# Side-chain swaps in a minibinder against NirD

The surface covered by the binder lay across several strands and adjoining loops of NirD, the small subunit of nitrite reductase from Burkholderiales. It combined hydrophobic side chains with polar amides, accessible backbone and an arginine. The 77-residue minibinder met it mainly through two helices.

Target sequence: MSQAHHPETWTAICTLRDIVPNTGVCALVDRQQVAVFRIGRGEEVYAIANFDPNSQANVLSRGLVGSLGDRIVVASPIYKHHFDLRTGECLEAPEHSVTAYAARVYDGKVWVAASATTGAATPAGVEEELAA

Starting binder: SLSMKDKLIIRFHHILGRLIENDPKFTSKMHNRFADIFYAYLERATDEEVDKVVKALEATPNEELLEKMAEIMEAIQ

Predicted complex (target, then binder):
């Protein structure tokens, strides 16, 4: 009998309509705070940690979504540092980058993986499907 | 440098963190609802009024915090 590894677990956090376009919400996933953002009126979603190391506060879900070149970012409410929504990279201070999580829309709901990604961005609606 | 509103935002989110850490009944829906109400209040109230709310919550013991938060958010909504 093999030792159980920690399989990727998907958590439904809300319906897609619960997230106002171009805003974020905070999801509590396995007791962790995850900031989940909806970009535009479609099914494009991203998830990063809610904790902003620069301000030492869980505020990123309340940040301002925008674009810097080809990057889709959120500006933290406090010091306005920009975090890449695909990778979690803090553009002004890469040493203060945050975890990015897989997120997708399925069956009208927004799903977030409990396990961190390796920082790779994933287009909305393409990631691993919950084993349903 | 941090504005007074920035400091109040940080303090409020630390209070939400206490609920996450200490109250197993606290949910994502409650988190987002309380934050929405707080941010709306922050926009219309004076810093002194918001500070009073934040101080009352900070002074509340963990085991009473969820009920107190719900009471205050209903009052300022």
């Amino acid at each position: 009998m093999s030792q159980a590894h920690h399989p990727e677990t998907w958590t439904a956090i809300c319906t897609l309509r619960d997230i106002v376009p171009n805003t974020g919400v905070c999801a509590l996933v396995d007791r962790q705070q995850v900031a989940v953002f909806r970009i535009g009126r479609g099914e494009e979603v991203y998830a990063i940690a809610n904790f902003d190391p620069n301000s030492q506060a869980n505020v990123l879900s309340r940040g301002l979504v925008g674009s810097l070149g080809d990057r889709i970012v959120v500006a933290s409410p406090i010091y306005k540092h920009h975090f890449d929504l695909r990778t979690g990279e803090c553009l002004e201070a890469p040493e203060h980058s945050v975890t990015a999580y897989a997120a997708r829309v399925y069956d009208g709901k927004v799903w977030v993986a409990a396990s961190a990604t390796t920082g790779a961005a994933t287009p909305a609606g393409v990631e691993e499907e919950l084993a349903a | 440098s941090l504005s007074m509103k920035d400091k109040l935002i940080i303090r409020f989110h630390h209070i939400l963190g206490r609920l996450i850490e200490n109250d197993p009944k606290f949910t994502s829906k409650m988190h987002n609802r309380f934050a929405d109400i707080f941010y709306a209040y922050l926009e219309r109230a004076t810093d002194e009024e918001v500070d009073k709310v934040v101080k009352a919550l900070e002074a509340t013991p963990n085991e009473e915090l969820l009920e107190k938060m719900a009471e205050i958010m209903e009052a300022i909504q």

Each design was made from the best one so far, termed the template, and compared with it. All structures and effects on binding described here came from computational prediction, and none was measured in a laboratory.

## 1. His14Lys and Ile20Ala

His14Lys and Ile20Ala were evaluated together for their effect on binding, and the prediction was favorable. In helix 1, Lys14 lost the histidine's hydrogen bond to the backbone of target Gln56, while Ala20 still lay against target Leu28 and Gln33. Elsewhere, binder His13 met target Asn58, binder Phe26 reached Leu28, and binder His31 hydrogen-bonded to Gln33. The smaller alanine may have allowed a closer fit, although neither swap was tested alone. Both were carried forward.

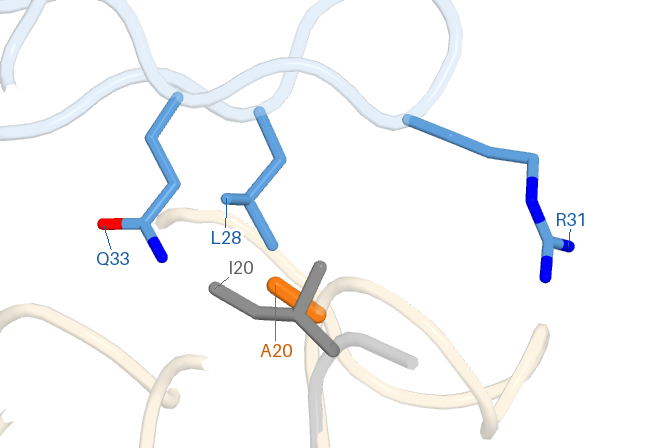
Ile20Ala, with the old side chain in gray, the new in orange, and target Leu28, Arg31 and Gln33 in blue. Only one of the repeated predictions is pictured each time, with dashes for its possible hydrogen bonds; the text goes by what most predictions agree on, which may be fewer bonds.

## 2. His31Gln

The binder bearing His31Gln was predicted to engage the target far less tightly than the template. Like histidine, glutamine at this helix 2 position rested on target Cys26 and hydrogen-bonded to Gln33. The contacts therefore left the decline unexplained, and His31 stayed.

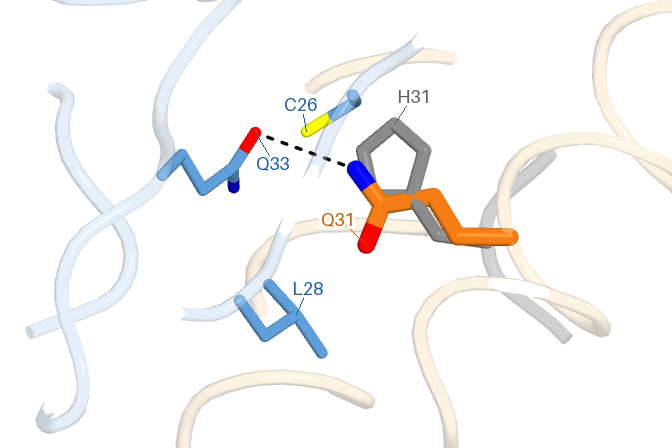
His31Gln beside target Cys26, Leu28 and Gln33.

## 3. His31Phe

All told, the His31Phe variant was computed to bind more strongly, and it became the template. Phenylalanine gave up the hydrogen bond to target Gln33 and lay against both that residue and Cys26. The broader nonpolar ring apparently suited this strand surface well enough to offset the loss of contact between binder His13 and target Asn58, and between binder Ala20 and Gln33.

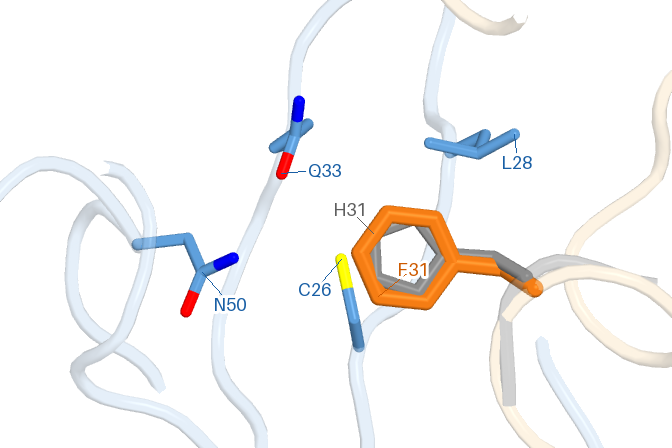
His31Phe among target Cys26, Leu28, Gln33 and Asn50.

## 4. Ser28Met

In the Ser28Met variant, modelled recognition of the target was far poorer than in the template. Serine in helix 2 had hydrogen-bonded to the backbone of target Leu28, whereas methionine leaned on target Cys26 and Ala27. The binder shifted, and its Phe26 left Leu28. The missing hydroxyl, the added bulk or both were probably responsible, and serine was retained.

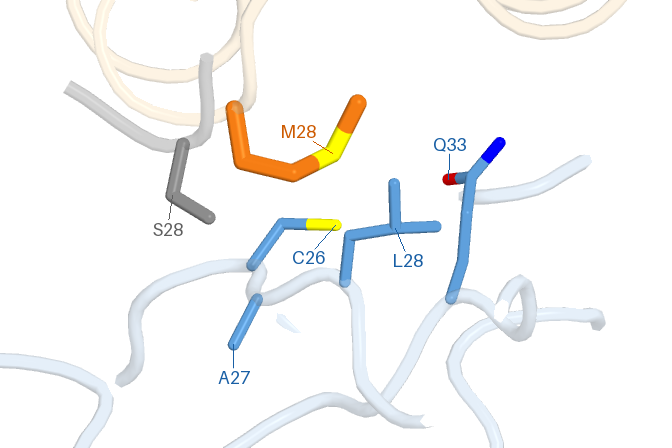
Ser28Met with target Cys26, Ala27, Leu28 and Gln33.

## 5. Asp6Gln and Tyr39Arg

Asp6Gln and Tyr39Arg were assessed jointly, and the predicted effect on binding was strongly unfavorable. Position 6 in helix 1 exchanged packing against target Ile78 for a hydrogen bond to its backbone. In helix 2, Tyr39 had rested on target Arg62, and its replacement brought two positive charges together. Binder Ala35 also gained contact with Arg62. Repulsion was a plausible cause, but the swaps were not separated, and both were dropped.

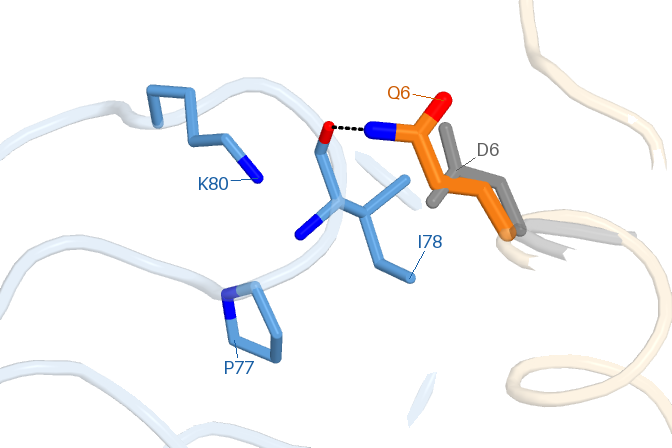
Asp6Gln near target Pro77, Ile78 and Lys80.

## 6. Thr27Met and Asp36Trp

With Thr27Met and Asp36Trp, the binder was expected to hold the target much less tightly than the template did. Thr27, in a binder loop, had only grazed target Leu28, whereas Asp36 in helix 2 had formed a salt bridge with target Arg62. The variant could not be placed reliably on the target, so blaming the removal of that charge remained conjecture. Neither swap was kept.

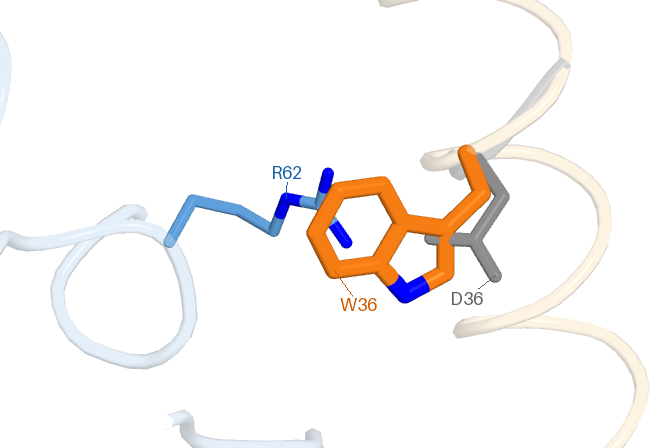
Asp36Trp and target Arg62, with the variant laid onto the earlier design's pose.

## 7. Ser28Ile

Overall, the Ser28Ile variant was predicted to bind far more weakly and was set aside. No dependable arrangement of the complex emerged. Like methionine, isoleucine was larger than serine and lacked a hydroxyl to bond with the backbone of target Leu28, which suggested a need for a small polar side chain here.

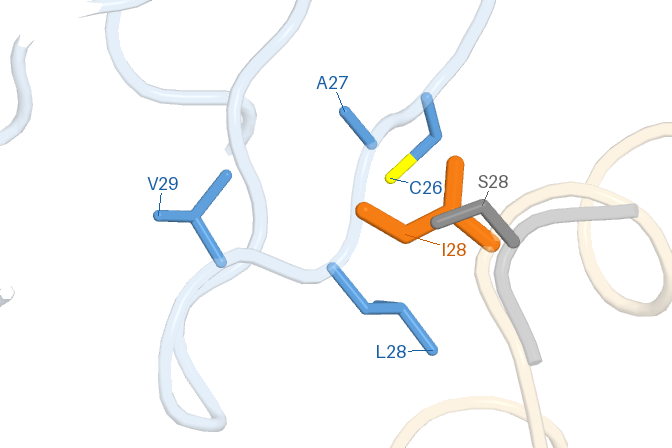
Ser28Ile superimposed on the earlier design's pose, with target Cys26, Ala27, Leu28 and Val29.

## 8. Asn32Asp

With Asn32Asp, computed recognition fell far below that of the template, which was retained. Asn32 in helix 2 had touched target Val25 and hydrogen-bonded to the backbone of Cys26, but aspartate merely brushed target Ile13, Cys26 and Ala27. As the binder moved, its Leu2 passed from target Tyr79 to Ile78, its Ile9 left Ile78, and its His13 bonded to target Gln33 instead of Asn58. The aspartate side chain presumably could not replace the amide as a hydrogen-bond donor.

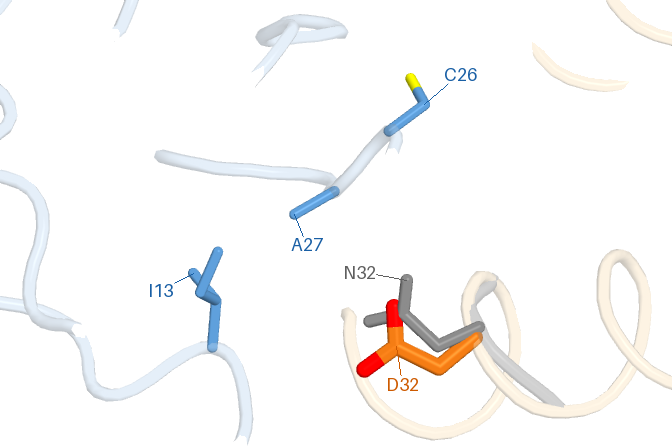
Asn32Asp near target Ile13, Cys26 and Ala27, with the old binder laid onto the new pose.

## 9. Asp36Gln

When Asp36Gln was evaluated, the binding prediction was strongly unfavorable. The salt bridge to target Arg62 disappeared, and glutamine found no stable partner. The binder shifted, bringing its Ile9 from target Ile78 to Arg62 and its His13 from target Asn58 to Cys26. This single swap suggested that the charge pair helped to orient the helices, and Asp36 was kept.

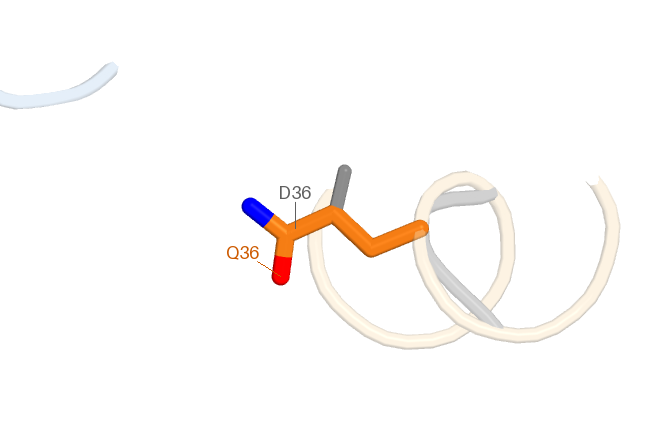
Asp36Gln, with the old binder laid onto the new pose and no target residue close enough to draw.

## 10. Phe31Thr

The binder carrying Phe31Thr was modelled as engaging the target much less tightly than the template. Threonine kept the contact with target Cys26 but lost that with Gln33, and binder Ala20 moved from target Leu28 to Gln33. Binder His13 and Ser28 gained contacts with target Asn58 and Ala27, respectively. The short, branched side chain probably covered too little of the strand surface, and it was not adopted.

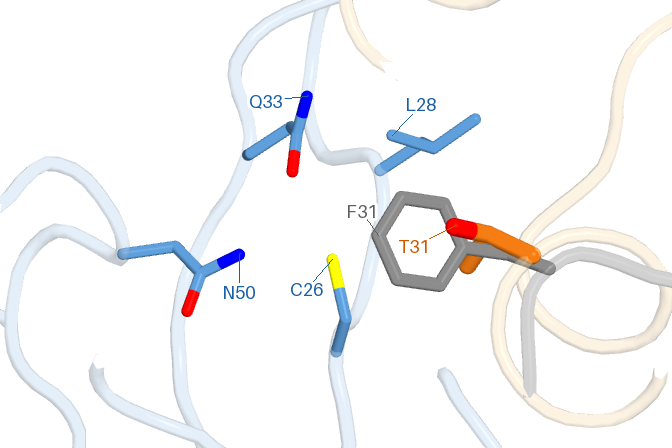
Phe31Thr facing target Cys26, Leu28, Gln33 and Asn50.

## 11. Leu2Ile and Asn32Val

Taken together, Leu2Ile and Asn32Val gave far weaker predicted binding, and both were discarded. Near the binder's amino terminus, Ile2 lay on target Ile78, whereas leucine had met Tyr79. Val32 lost the asparagine's bond to the backbone of target Cys26 and only skimmed the surface. In the displaced binder, Asp36 no longer paired with target Arg62. The resemblance to Asn32Asp implicated the missing amide, without excluding a part for Leu2Ile.

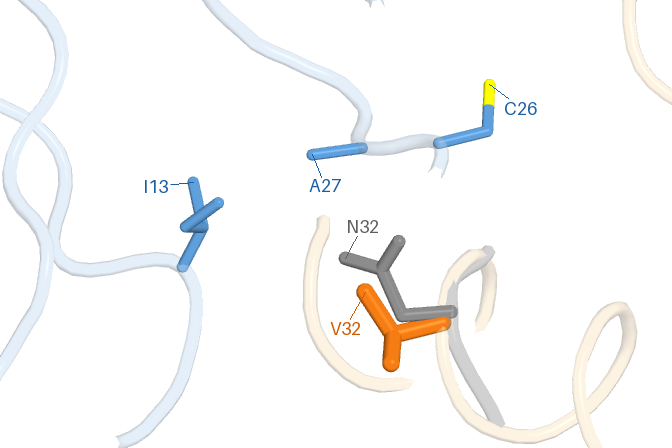
Asn32Val near target Ile13, Cys26 and Ala27, with the old binder superimposed on the new pose.

## 12. Phe26Tyr

In the Phe26Tyr variant, predicted recognition was much poorer than in the template. Either ring at this loop position lay against target Leu28. Binder Phe31 lost contact with target Gln33, while binder His13, Ala20 and Ser28 picked up target Asn58, Gln33 and Ala27, respectively. These mixed changes did not explain so large a cost for an added hydroxyl. Phenylalanine remained.

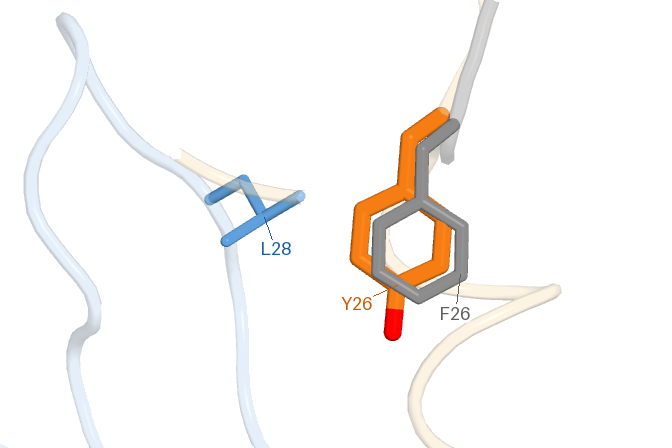
Phe26Tyr beside target Leu28.

## 13. Gly17Asp

Gly17Asp was examined for its effect on binding, and the computed verdict was favorable. Glycine in helix 1 had scarcely reached target Gln33. Aspartate hydrogen-bonded to target Gln33 and Asn58 and rested against the latter, while binder Lys14 gained a bond to the backbone of target Gln56. The carboxylate appeared to fill unused space between amide-bearing residues able to donate hydrogen bonds. This design became the template.

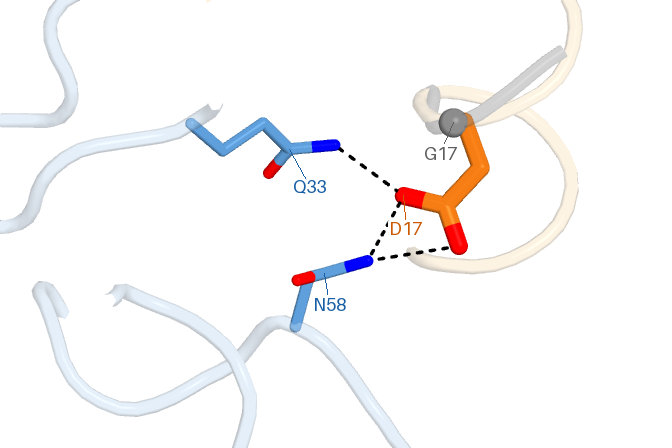
Gly17Asp with target Gln33 and Asn58.

## 14. Phe31Tyr

The binder bearing Phe31Tyr was predicted to engage the target about as tightly as the template. Tyrosine stayed on target Cys26, replaced packing against Gln33 with a hydrogen bond, and bonded to target Asn50 as well. These bonds may only have repaid the cost of removing water from the hydroxyl. The template was unchanged.

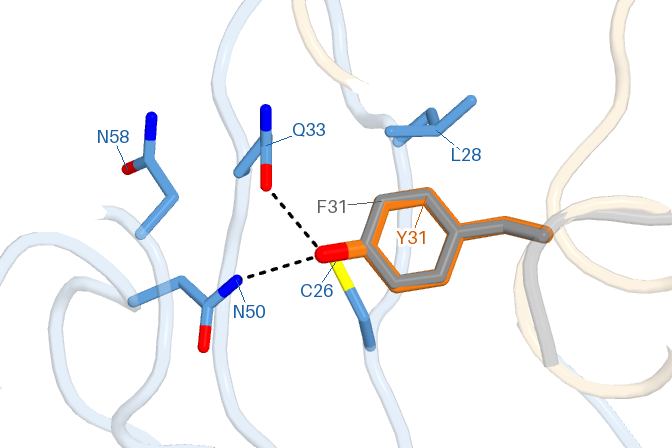
Phe31Tyr among target Cys26, Leu28, Gln33, Asn50 and Asn58.

## 15. Phe31Gln

On balance, the Phe31Gln variant was computed to bind much as the template did, so Phe31 stayed. Glutamine touched target Cys26 and hydrogen-bonded to Gln33 where the ring had packed, and binder Ala35 met target Arg62. Glutamine had fared far worse than histidine in design 2, before Asp17 was present. The binder's Asp17, which also engaged Gln33, may thus have made a ring less necessary.

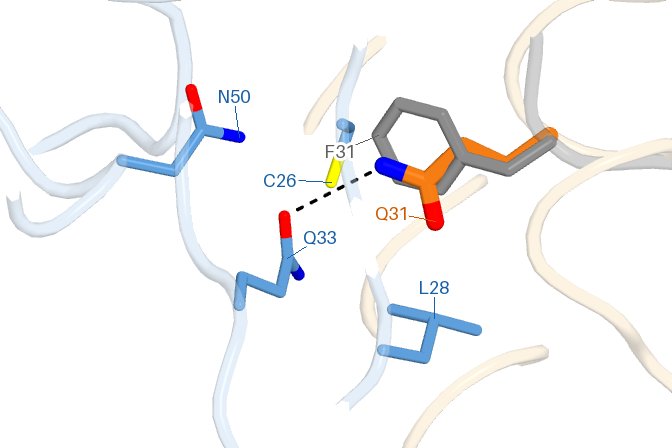
Phe31Gln beside target Cys26, Leu28, Gln33 and Asn50.

## 16. Lys14Gln and Tyr39His

In the variant with Lys14Gln and Tyr39His, expected recognition roughly equalled that of the template. Gln14 lost the lysine's bond to the backbone of target Gln56 and made no lasting contact. His39 lay on target Arg62 as tyrosine had, joined by binder Ala35. Both positions seemed tolerant of these swaps, although opposing effects could have cancelled. Neither was carried forward.

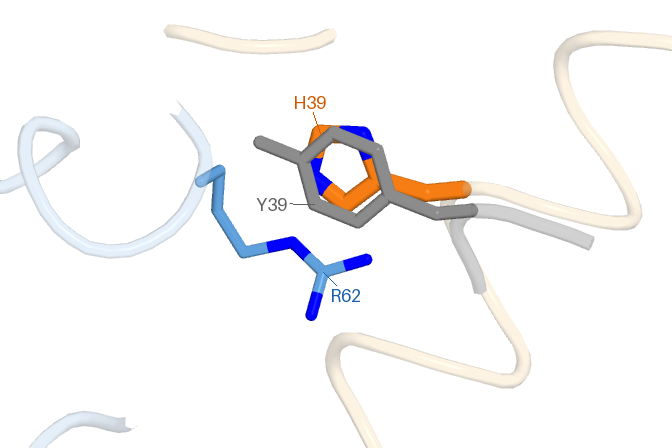
Tyr39His next to target Arg62.

## The resulting binder and the preferences of NirD

Design 13 was the best overall. It carried His14Lys, Gly17Asp, Ile20Ala and His31Phe, and was predicted to bind far better than the starting binder, through a confidently modelled interface.

Final binder: SLSMKDKLIIRFHKILDRLAENDPKFTSKMFNRFADIFYAYLERATDEEVDKVVKALEATPNEELLEKMAEIMEAIQ

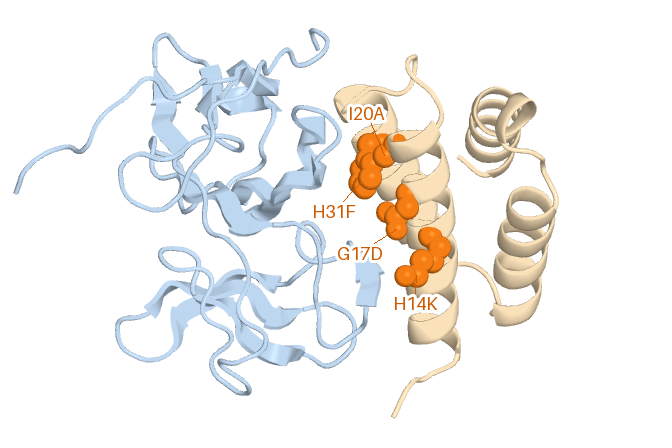
The final complex, with the target in pale blue, the binder in pale orange, and side chains differing from the start as orange spheres.

In helix 2 of the binder, the predictions favored a small hydroxyl at Ser28 and an amide at Asn32, bonded to the backbone of target Leu28 and Cys26, together with a negative charge at Asp36 opposite target Arg62. Phenylalanine suited binder position 31, over target Cys26 and Gln33, although tyrosine and glutamine served about equally once Asp17 was present.

In helix 1, they favored aspartate at position 17, bridging target Gln33 and Asn58, while Lys14 and Ala20 were supported only as a pair. Binder Ile9 and Ile10 covered target Ile78, and binder His13 met target Asn58 and Val59, but these positions were never varied.

The predictions argued against large hydrophobic residues at binder position 28, loss of the amide at 32 or the charge at 36, threonine at 31, and tyrosine in place of Phe26. With less certainty, they favored a neutral ring over a positive charge at position 39, beside target Arg62.